# Antibody mutations at the surface of RidA

The target is the enamine deaminase RidA.

Target sequence: MSIKFCNPKNVPMPAAGYSNLAIIPANRRLLVLAGQIGNIMNGDILDGIEAQYHQALDNINSIVLSEGGTFKDVARITIFLTEKPDNALIKKSNKHYFSEQPPAMSWIYVSELFRPDVKVEIEAIAAVN

Starting antibody Fv, with each chain numbered sequentially: VH: EVQLQESGPSLVKPSQTLSLTCSVTGDLSLVLISSWIRKFPGNKLEYMGYIFKSFLSEYHPSLKSRISITRDTSKNQHYLQLSSVTTEDTATYYCANNNLKYWGEGTLVTVSA VL: DIVLTQSPATLSVTPGDSVSLSCRASQSIKQSLHWYQQKSHESPRLLIKYATELESGIPSRFSGSGSGTDFTLSINSVETEDFGMYFCQQNKKNPRTFGGGTKLEIK

Predicted starting complex, target first:
Amino acid sequence: MSIKFCNPKNVPMPAAGYSNLAIIPANRRLLVLAGQIGNIMNGDILDGIEAQYHQALDNINSIVLSEGGTFKDVARITIFLTEKPDNALIKKSNKHYFSEQPPAMSWIYVSELFRPDVKVEIEAIAAVN
Amino acid sequence: EVQLQESGPSLVKPSQTLSLTCSVTGDLSLVLISSWIRKFPGNKLEYMGYIFKSFLSEYHPSLKSRISITRDTSKNQHYLQLSSVTTEDTATYYCANNNLKYWGEGTLVTVSA
Amino acid sequence: DIVLTQSPATLSVTPGDSVSLSCRASQSIKQSLHWYQQKSHESPRLLIKYATELESGIPSRFSGSGSGTDFTLSINSVETEDFGMYFCQQNKKNPRTFGGGTKLEIK
């Protein structure tokens, strides 16, 4: 009973590499993650928006692994950015972490996050057994 | 604390592949992203690229066709390979972390016939 | 590529003098500008991150200012250990680039 990712026929196809809908089976434990930033274990925030993006996804993956899941169990991510990243590097990171069916997503540019050196924050919702 | 140390040949002939190793000791969590930087004669610094963990590398566009950065986490090492070198690749090569706070000692590589 | 232009190329001073080193970016990099010191036969040492933030362990006589395109590293009362090369580095836009450096030398 894994998460079902689909694009319903009655809505336009996704404009990028996301799923329009993630369906969580009944009786799964819902994991609601705090927004993850591009920090490492000692608290340092990595330099560069793409490095922060890679690290934020890795932090999400680590949290889900701690509860016995994998990135296939991430139903949705919401990505906040303060500037436009290199799209090719973002696609490489997504290819590594996302399964063949990507999560539901929002991609949002904001004027700033809670510190000037924080350029990325990613919220996630996952569901594991 | 973390220590980085470059190793490899100090002399390479034109058209060969330059291969360097960065060995990491101490707190490995500080170098999940590892970078290579080189300093040319005349004090010009160039950021060559990085590797994130063991799977994602990004390179300076001018080097993209001939550079490879890889990592072996079982040995706590990451590697630079630069193919088809010319005398213009003569430089001191450094490995460093993402924030460029922790640097190796640097190793001079001379490319000459 | 974002070009960082450092001036002057060489600055000759006596210990105790206060100095300012300039770095100008070819386009706005907001505050994504870092300063490094490199003494002879040593690796670069991070001094200032994000234009104004003093790195842990760096003496308070070093300070950074600026935003956008014009940045300054200031050394208040130069000490003999401060002589060497100074570089600025940006990471607002790939590729990361460094300035050409300013040599701080004893008069």

All structures and binding effects described here are computed; none is measured.

## The heavy-chain CDR-H1 and CDR-H2 loops

The first mutant is heavy-chain Ser29Thr + Leu30Tyr + Ser54Asp + Leu56Phe. Initially, Ser29 grazes target Ile40 and Met41, Leu30 touches target Asn42, Ser54 has no stable partner, and Leu56 lies against target His54, Lys92 and Ser93. The predicted verdict is improved binding, so this mutant becomes the reference, the best design so far, on which further mutations are made. The pose shifts: Thr29 hydrogen-bonds to target Asn42, and Phe56 meets target Glu50 and Leu89. No mutation can be credited alone.

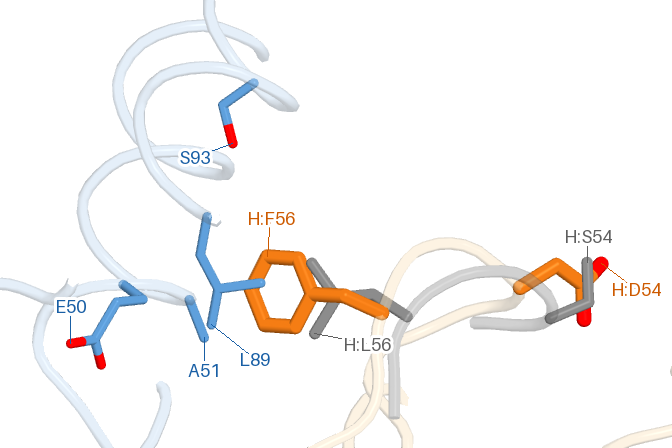
Heavy-chain Leu56Phe + Ser54Asp near target Glu50, Ala51, Leu89 and Ser93, with the old binder overlaid on the new pose, old side chains gray, new ones orange and target residues blue. The close-ups each come from a single predicted structure, whose polar contacts are dashed; the discussion ignores those that don't recur across predictions.

Next, heavy-chain Tyr30Trp + Phe56Leu + Glu58Asp joins light-chain Lys92Ile. Tyr30 touches target Asn42, Phe56 and Glu58 share target Leu89, and light-chain Lys92 forms a salt bridge with target Glu83. Bearing these substitutions, the binder is predicted to bind less strongly. Trp30 moves to target Asp44, and both the salt bridge and Thr29's hydrogen bond disappear, plausibly at some cost.

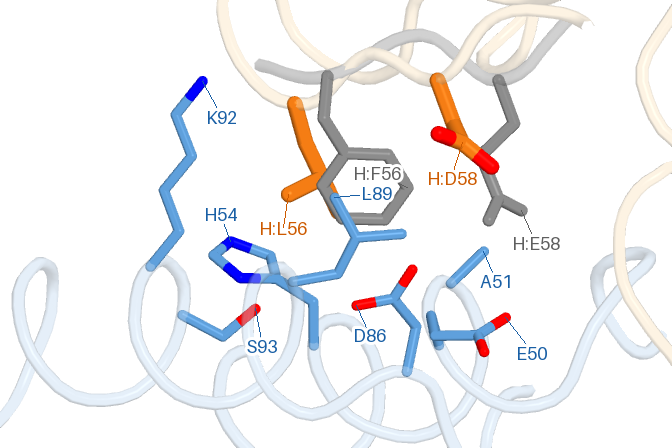
Heavy-chain Phe56Leu + Glu58Asp near target Glu50, Asp86, Leu89 and Lys92.

Heavy-chain Ile33Leu + light-chain Asn91Lys alters two neighbours of target Asp47: Ile33 rests against it and target Leu46, while Asn91 hydrogen-bonds to it. As I read the prediction, this is a non-event for binding, and the reference stays. Lys91 gains a salt bridge to target Asp47 while Leu33 loosens its contacts, so the effects may cancel.

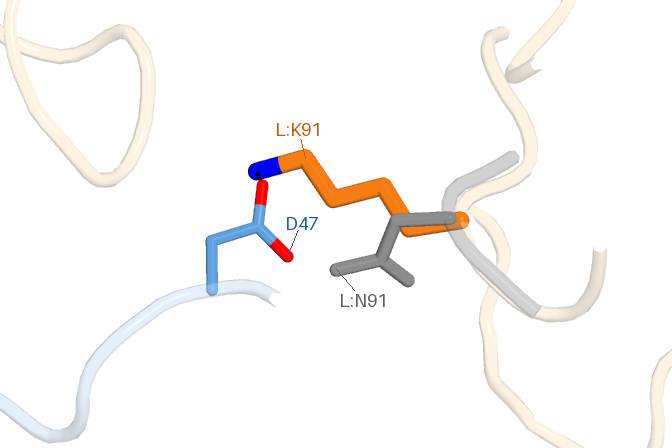
Light-chain Asn91Lys beside target Asp47.

In heavy-chain Tyr30Thr + Lys53His, the tyrosine being replaced touches target Asn42, and the lysine bonds to target Gln55 and Asp58. The computed result is probably a worse binder. Thr30 keeps its contact, but His53 finds no lasting partner and Thr29 loses its hydrogen bond. Those missing polar contacts may explain the decline.

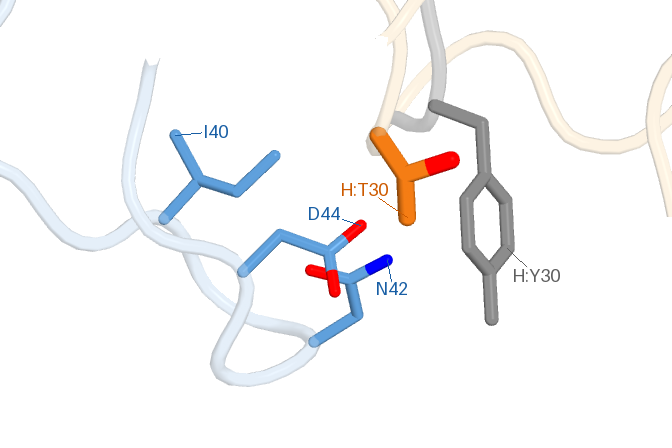
Heavy-chain Tyr30Thr near target Ile40, Asn42 and Asp44.

Now consider heavy-chain Leu32Asn + Phe55Gly + Ser57Thr with light-chain Asn94Trp. Leu32 touches target Ile40, Phe55 covers target His54, Lys92, Ser93 and His96, Ser57 is unengaged, and Asn94 brushes target Glu50. Once these are introduced, the predicted interaction strengthens, giving a new reference.

The pose shifts again. Asn32 hydrogen-bonds to target Gln55, Thr57's backbone bonds to target Lys92, and Trp94 reaches target Leu89. Heavy-chain Phe56 takes over Phe55's patch, while Asp54 now bonds to target His54, His96 and Tyr97. Glycine's flexibility may let the loop settle this way, though its contribution is not isolated.

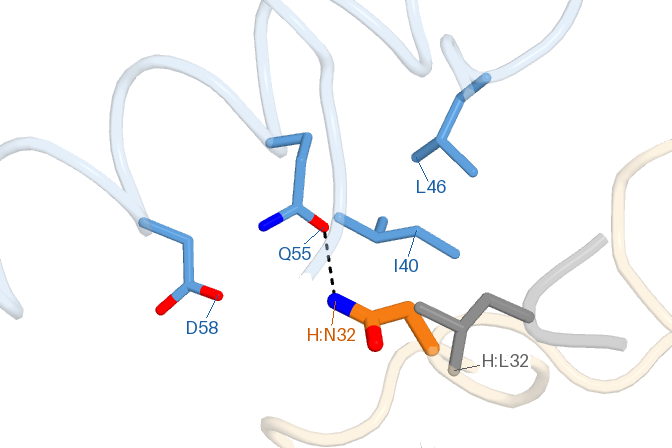
Heavy-chain Leu32Asn among target Ile40, Leu46, Gln55 and Asp58.

Heavy-chain Thr29Leu + Asn32Pro + Phe52His comes with light-chain Asn91Gln. Thr29 touches target Met41 and Asn42, Asn32 and Asn91 bond to target Gln55 and Asp47 respectively, and Phe52 sits against target Leu46, Ala51, His54 and Gln55. Swapped into the reference, the set sharply impairs predicted binding. Pro32 loses the hydrogen bond, Gln91 bonds elsewhere, and His52 leaves target Leu46 and Ala51, a nonpolar patch that likely suits phenylalanine better.

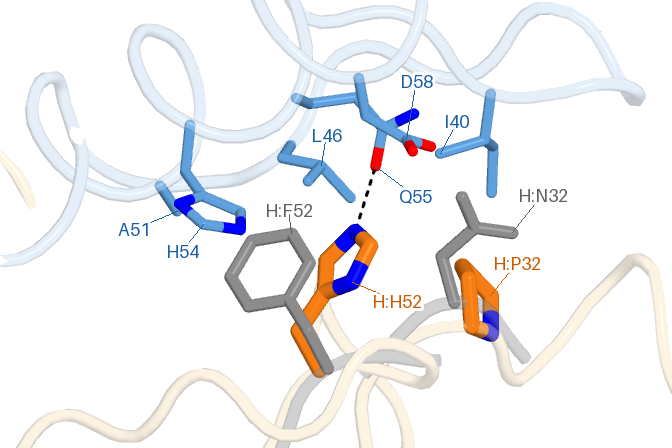
Heavy-chain Phe52His + Asn32Pro with target Ile40, Leu46, Ala51, His54, Gln55 and Asp58.

## Around target Asp47 and His54

Heavy-chain Tyr30His + Asp54Gly is paired with light-chain His34Ala + Tyr50Trp. Tyr30 touches target Asn42, Asp54 bonds to target His54, His96 and Tyr97, and both light-chain residues bond to target Asp47. The predicted verdict is greatly reduced binding. Trp50 lies against target Pro116, Asp117 and Lys119, but the hydrogen bonds from positions 54, 34 and 50 vanish. Weakening two polar sites together is the likely problem.

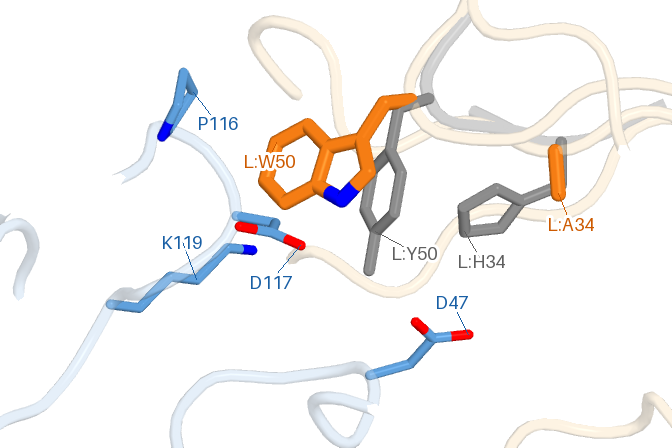
Light-chain Tyr50Trp + His34Ala near target Asp47, Pro116, Asp117 and Lys119.

Heavy-chain Asn99Arg + light-chain His34Asn replaces an asparagine bonded to the backbone of target Ile45 and Asp47, and a histidine bonded to that aspartate. With these substitutions, the binder is expected to bind less strongly. Arg99 reaches target Asp44 and keeps only the bond to Ile45, while Asn34 scarcely reaches target Asp47. Light-chain Arg96 also loses its salt bridge there, suggesting a disturbed network.

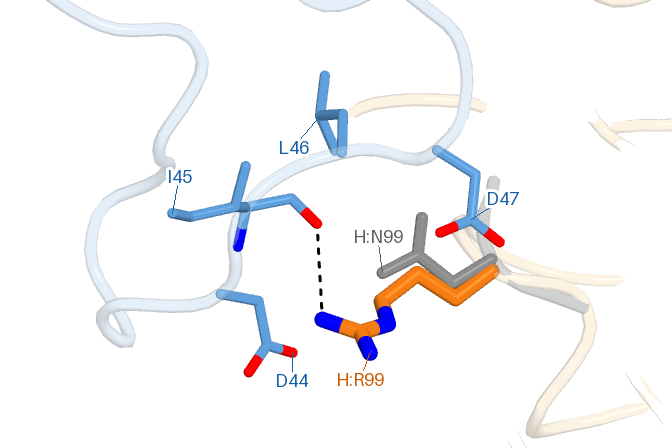
Heavy-chain Asn99Arg along target Asp44, Ile45, Leu46 and Asp47.

Heavy-chain Phe52Leu + Phe56Asn + Thr57Gln + Asn99Glu changes both rings flanking target His54, along with residues bonded to target Lys92, Ile45 and Asp47. I read the prediction as a large loss for binding. No reliable pose emerges, so contacts cannot explain it; lost aromatic packing and a negative charge near target Asp47 are candidates.

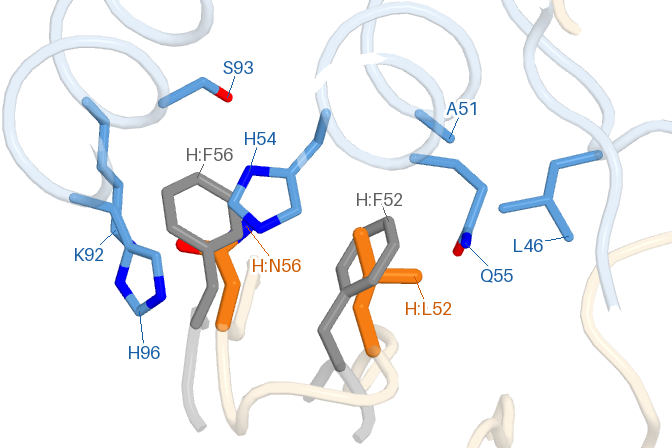
Heavy-chain Phe56Asn + Phe52Leu with target Leu46, Ala51, His54, Gln55, Lys92, Ser93 and His96.

Take heavy-chain Tyr30Phe + Asp54Tyr + Asn99Tyr with light-chain Arg96Asp. Tyr30 touches target Asn42, Asp54 bonds to target His54, His96 and Tyr97, and Asn99 and Arg96 both engage target Asp47. This is probably a far worse binder, by the computation. Its placement is uncertain, but bulky rings may crowd both polar sites, and Asp96 could repel target Asp47.

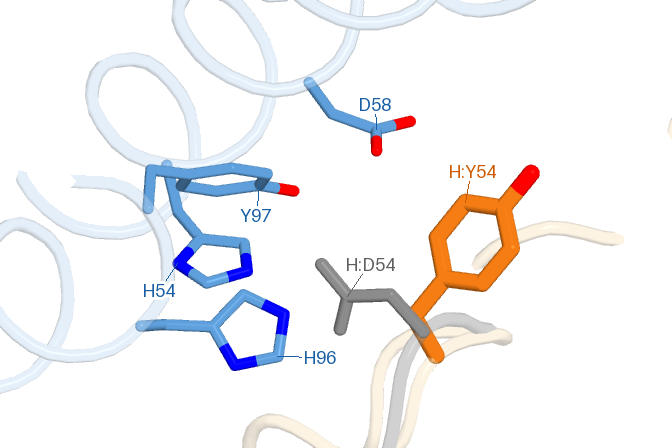
Heavy-chain Asp54Tyr with target His54, Asp58, His96 and Tyr97.

## The light-chain loops and their heavy-chain partners

Light-chain Lys30Arg + Lys92Phe + Trp94Phe + Arg96Ile follows. Lys30 skims target Thr82 and Glu83, Lys92 and Arg96 form salt bridges with target Glu83 and Asp47 respectively, and Trp94 touches target Leu89. Once these are introduced, the modelled interaction persists about unaltered, and the reference stays. Arg30 takes over the bridge to target Glu83 and Phe94 keeps its predecessor's contact, which may compensate. Ile96 is unengaged, so Arg96's bridge appears dispensable in this setting.

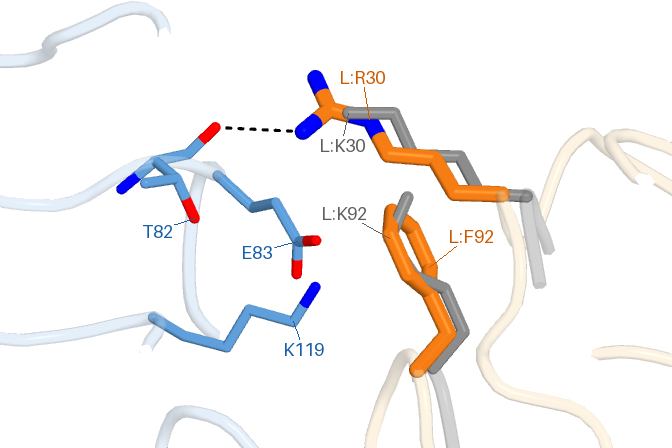
Light-chain Lys30Arg + Lys92Phe near target Thr82, Glu83 and Lys119.

Heavy-chain Ile33Arg + Asp54Met accompanies light-chain Tyr50His + Asn91Asp. Ile33 touches target Leu46, Asp54 bonds to target His54, His96 and Tyr97, and Tyr50 and Asn91 bond to target Asp47. Placed in the reference, these changes severely impair predicted binding. There is no dependable pose to inspect, though charge beside target Leu46 and an acid beside target Asp47 both seem unfavourable.

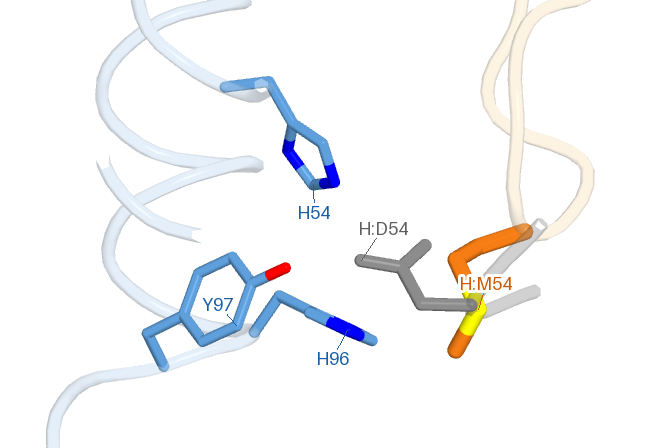
Heavy-chain Asp54Met with target His54, His96 and Tyr97.

Heavy-chain Asp54Pro + Phe56Met is combined with light-chain Tyr50Asp + Lys92Leu. Asp54 and Phe56 both engage target His54 and His96, while Tyr50 bonds to target Asp47 and Lys92 pairs with target Glu83. The computed verdict is much weaker binding. Met56 retains similar packing, but the other three replacements lose their hydrogen bonds or salt bridge, the likelier cause.

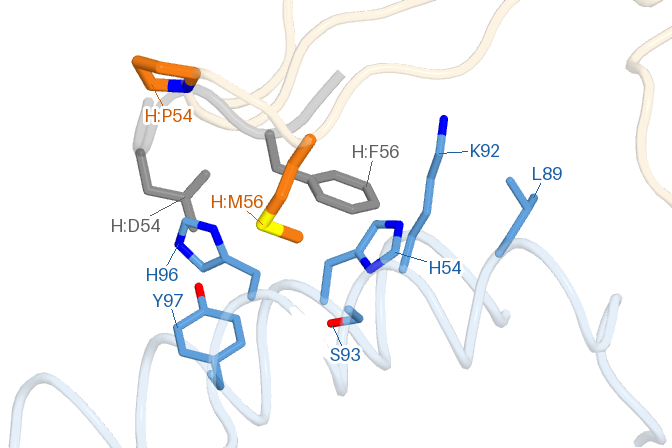
Heavy-chain Phe56Met + Asp54Pro with target His54, Leu89, Lys92, Ser93, His96 and Tyr97.

## CDR-H2 against the target helices

In heavy-chain Lys53Asn + Glu58Ala, the lysine has by now no stable partner, while the glutamate touches target Leu89 and forms a salt bridge with target Lys92. Bearing this pair, the binder is predicted to bind more strongly and becomes the reference. Asn53 remains unengaged and Ala58 keeps the Leu89 contact. Heavy-chain Thr57 adds a hydrogen bond to target Lys92, and light-chain Trp94 reaches target Asp86. Removing an acid near target Glu50 and Asp86 may outweigh the lost bridge.

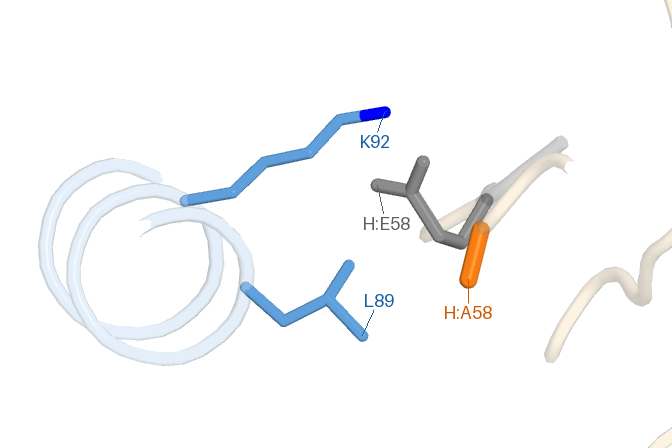
Heavy-chain Glu58Ala beside target Leu89 and Lys92.

Heavy-chain Ile33Leu + Asp54Phe changes the contact with target Leu46 and the bonds to target His54, His96 and Tyr97. To my eye, the prediction shows a large loss for binding. Leu33 only brushes target Ala51, and Phe54 lies against target Asp58 without hydrogen bonds. Ile33Leu was tolerated in an earlier combination, so suspicion falls on Asp54Phe.

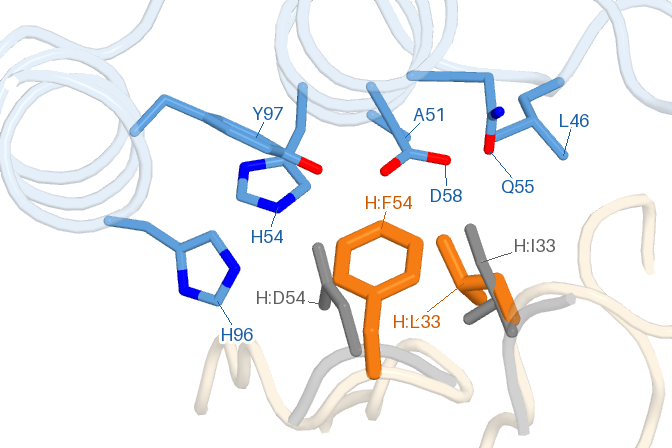
Heavy-chain Asp54Phe + Ile33Leu with target Leu46, Ala51, His54, Gln55, Asp58, His96 and Tyr97.

Heavy-chain Thr29Ser + Tyr30Leu + Asn32Asp + Asp54Asn replaces residues that respectively touch target Met41, graze Asn42, bond to Gln55, and bond to His54, His96 and Tyr97. The computed result is probably a worse binder. Ser29 loses its packing and Asp32 its hydrogen bond. Asn54 bonds to target His54, Asp58 and Tyr97 but not His96; this partial preservation may explain why the decline is milder than in other mutants replacing Asp54.

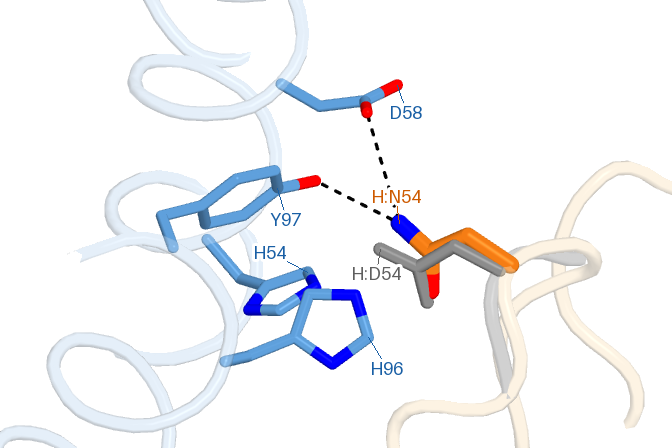
Heavy-chain Asp54Asn with target His54, Asp58, His96 and Tyr97.

## What RidA asks of a binder

The best design is the reference established by heavy-chain Lys53Asn + Glu58Ala. It is predicted to bind far better than the start, with a confidently modelled interface.

Its sequence: VH: EVQLQESGPSLVKPSQTLSLTCSVTGDLTYVNISSWIRKFPGNKLEYMGYIFNDGFTAYHPSLKSRISITRDTSKNQHYLQLSSVTTEDTATYYCANNNLKYWGEGTLVTVSA VL: DIVLTQSPATLSVTPGDSVSLSCRASQSIKQSLHWYQQKSHESPRLLIKYATELESGIPSRFSGSGSGTDFTLSINSVETEDFGMYFCQQNKKWPRTFGGGTKLEIK

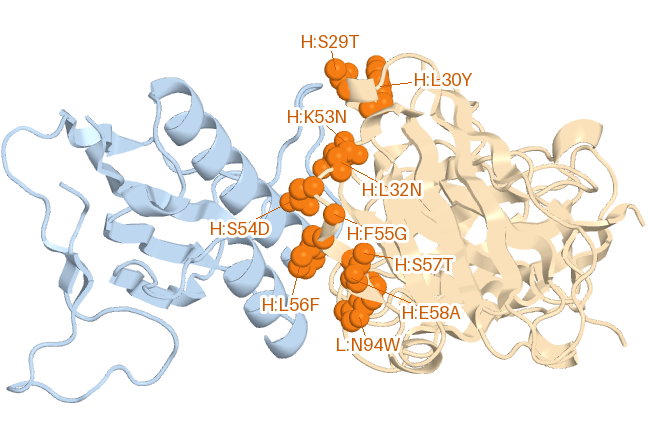
The whole final complex, target pale blue and binder pale orange, with side chains that differ from the start as orange spheres.

On the heavy chain, the predictions favor aspartate at 54, bonded to target His54, His96 and Tyr97 despite nearby Asp58. Every mutant replacing it fares worse, although each carries other mutations. They also favor phenylalanines at 52 and 56 against the target helices, glycine at 55, threonine at 57 for target Lys92, and a small neutral residue at 58. Thr29, Asn32 and Ile33 supply contacts to target Met41, Gln55 and Leu46 respectively.

On the light chain, they favor hydrogen-bonding groups around target Asp47, notably His34 and Asn91, with Tyr50 against target Asp117. An aromatic at 94 suits target Leu89, and a positive charge at 92 or 30 suits target Glu83.

The combinations to avoid, on these predictions, put acids near target Asp47, strip away its hydrogen bonds, or replace heavy-chain Asp54 or Phe52. A salt bridge alone is a poor guide: one can be gained without predicted benefit, and another lost as predicted binding improves.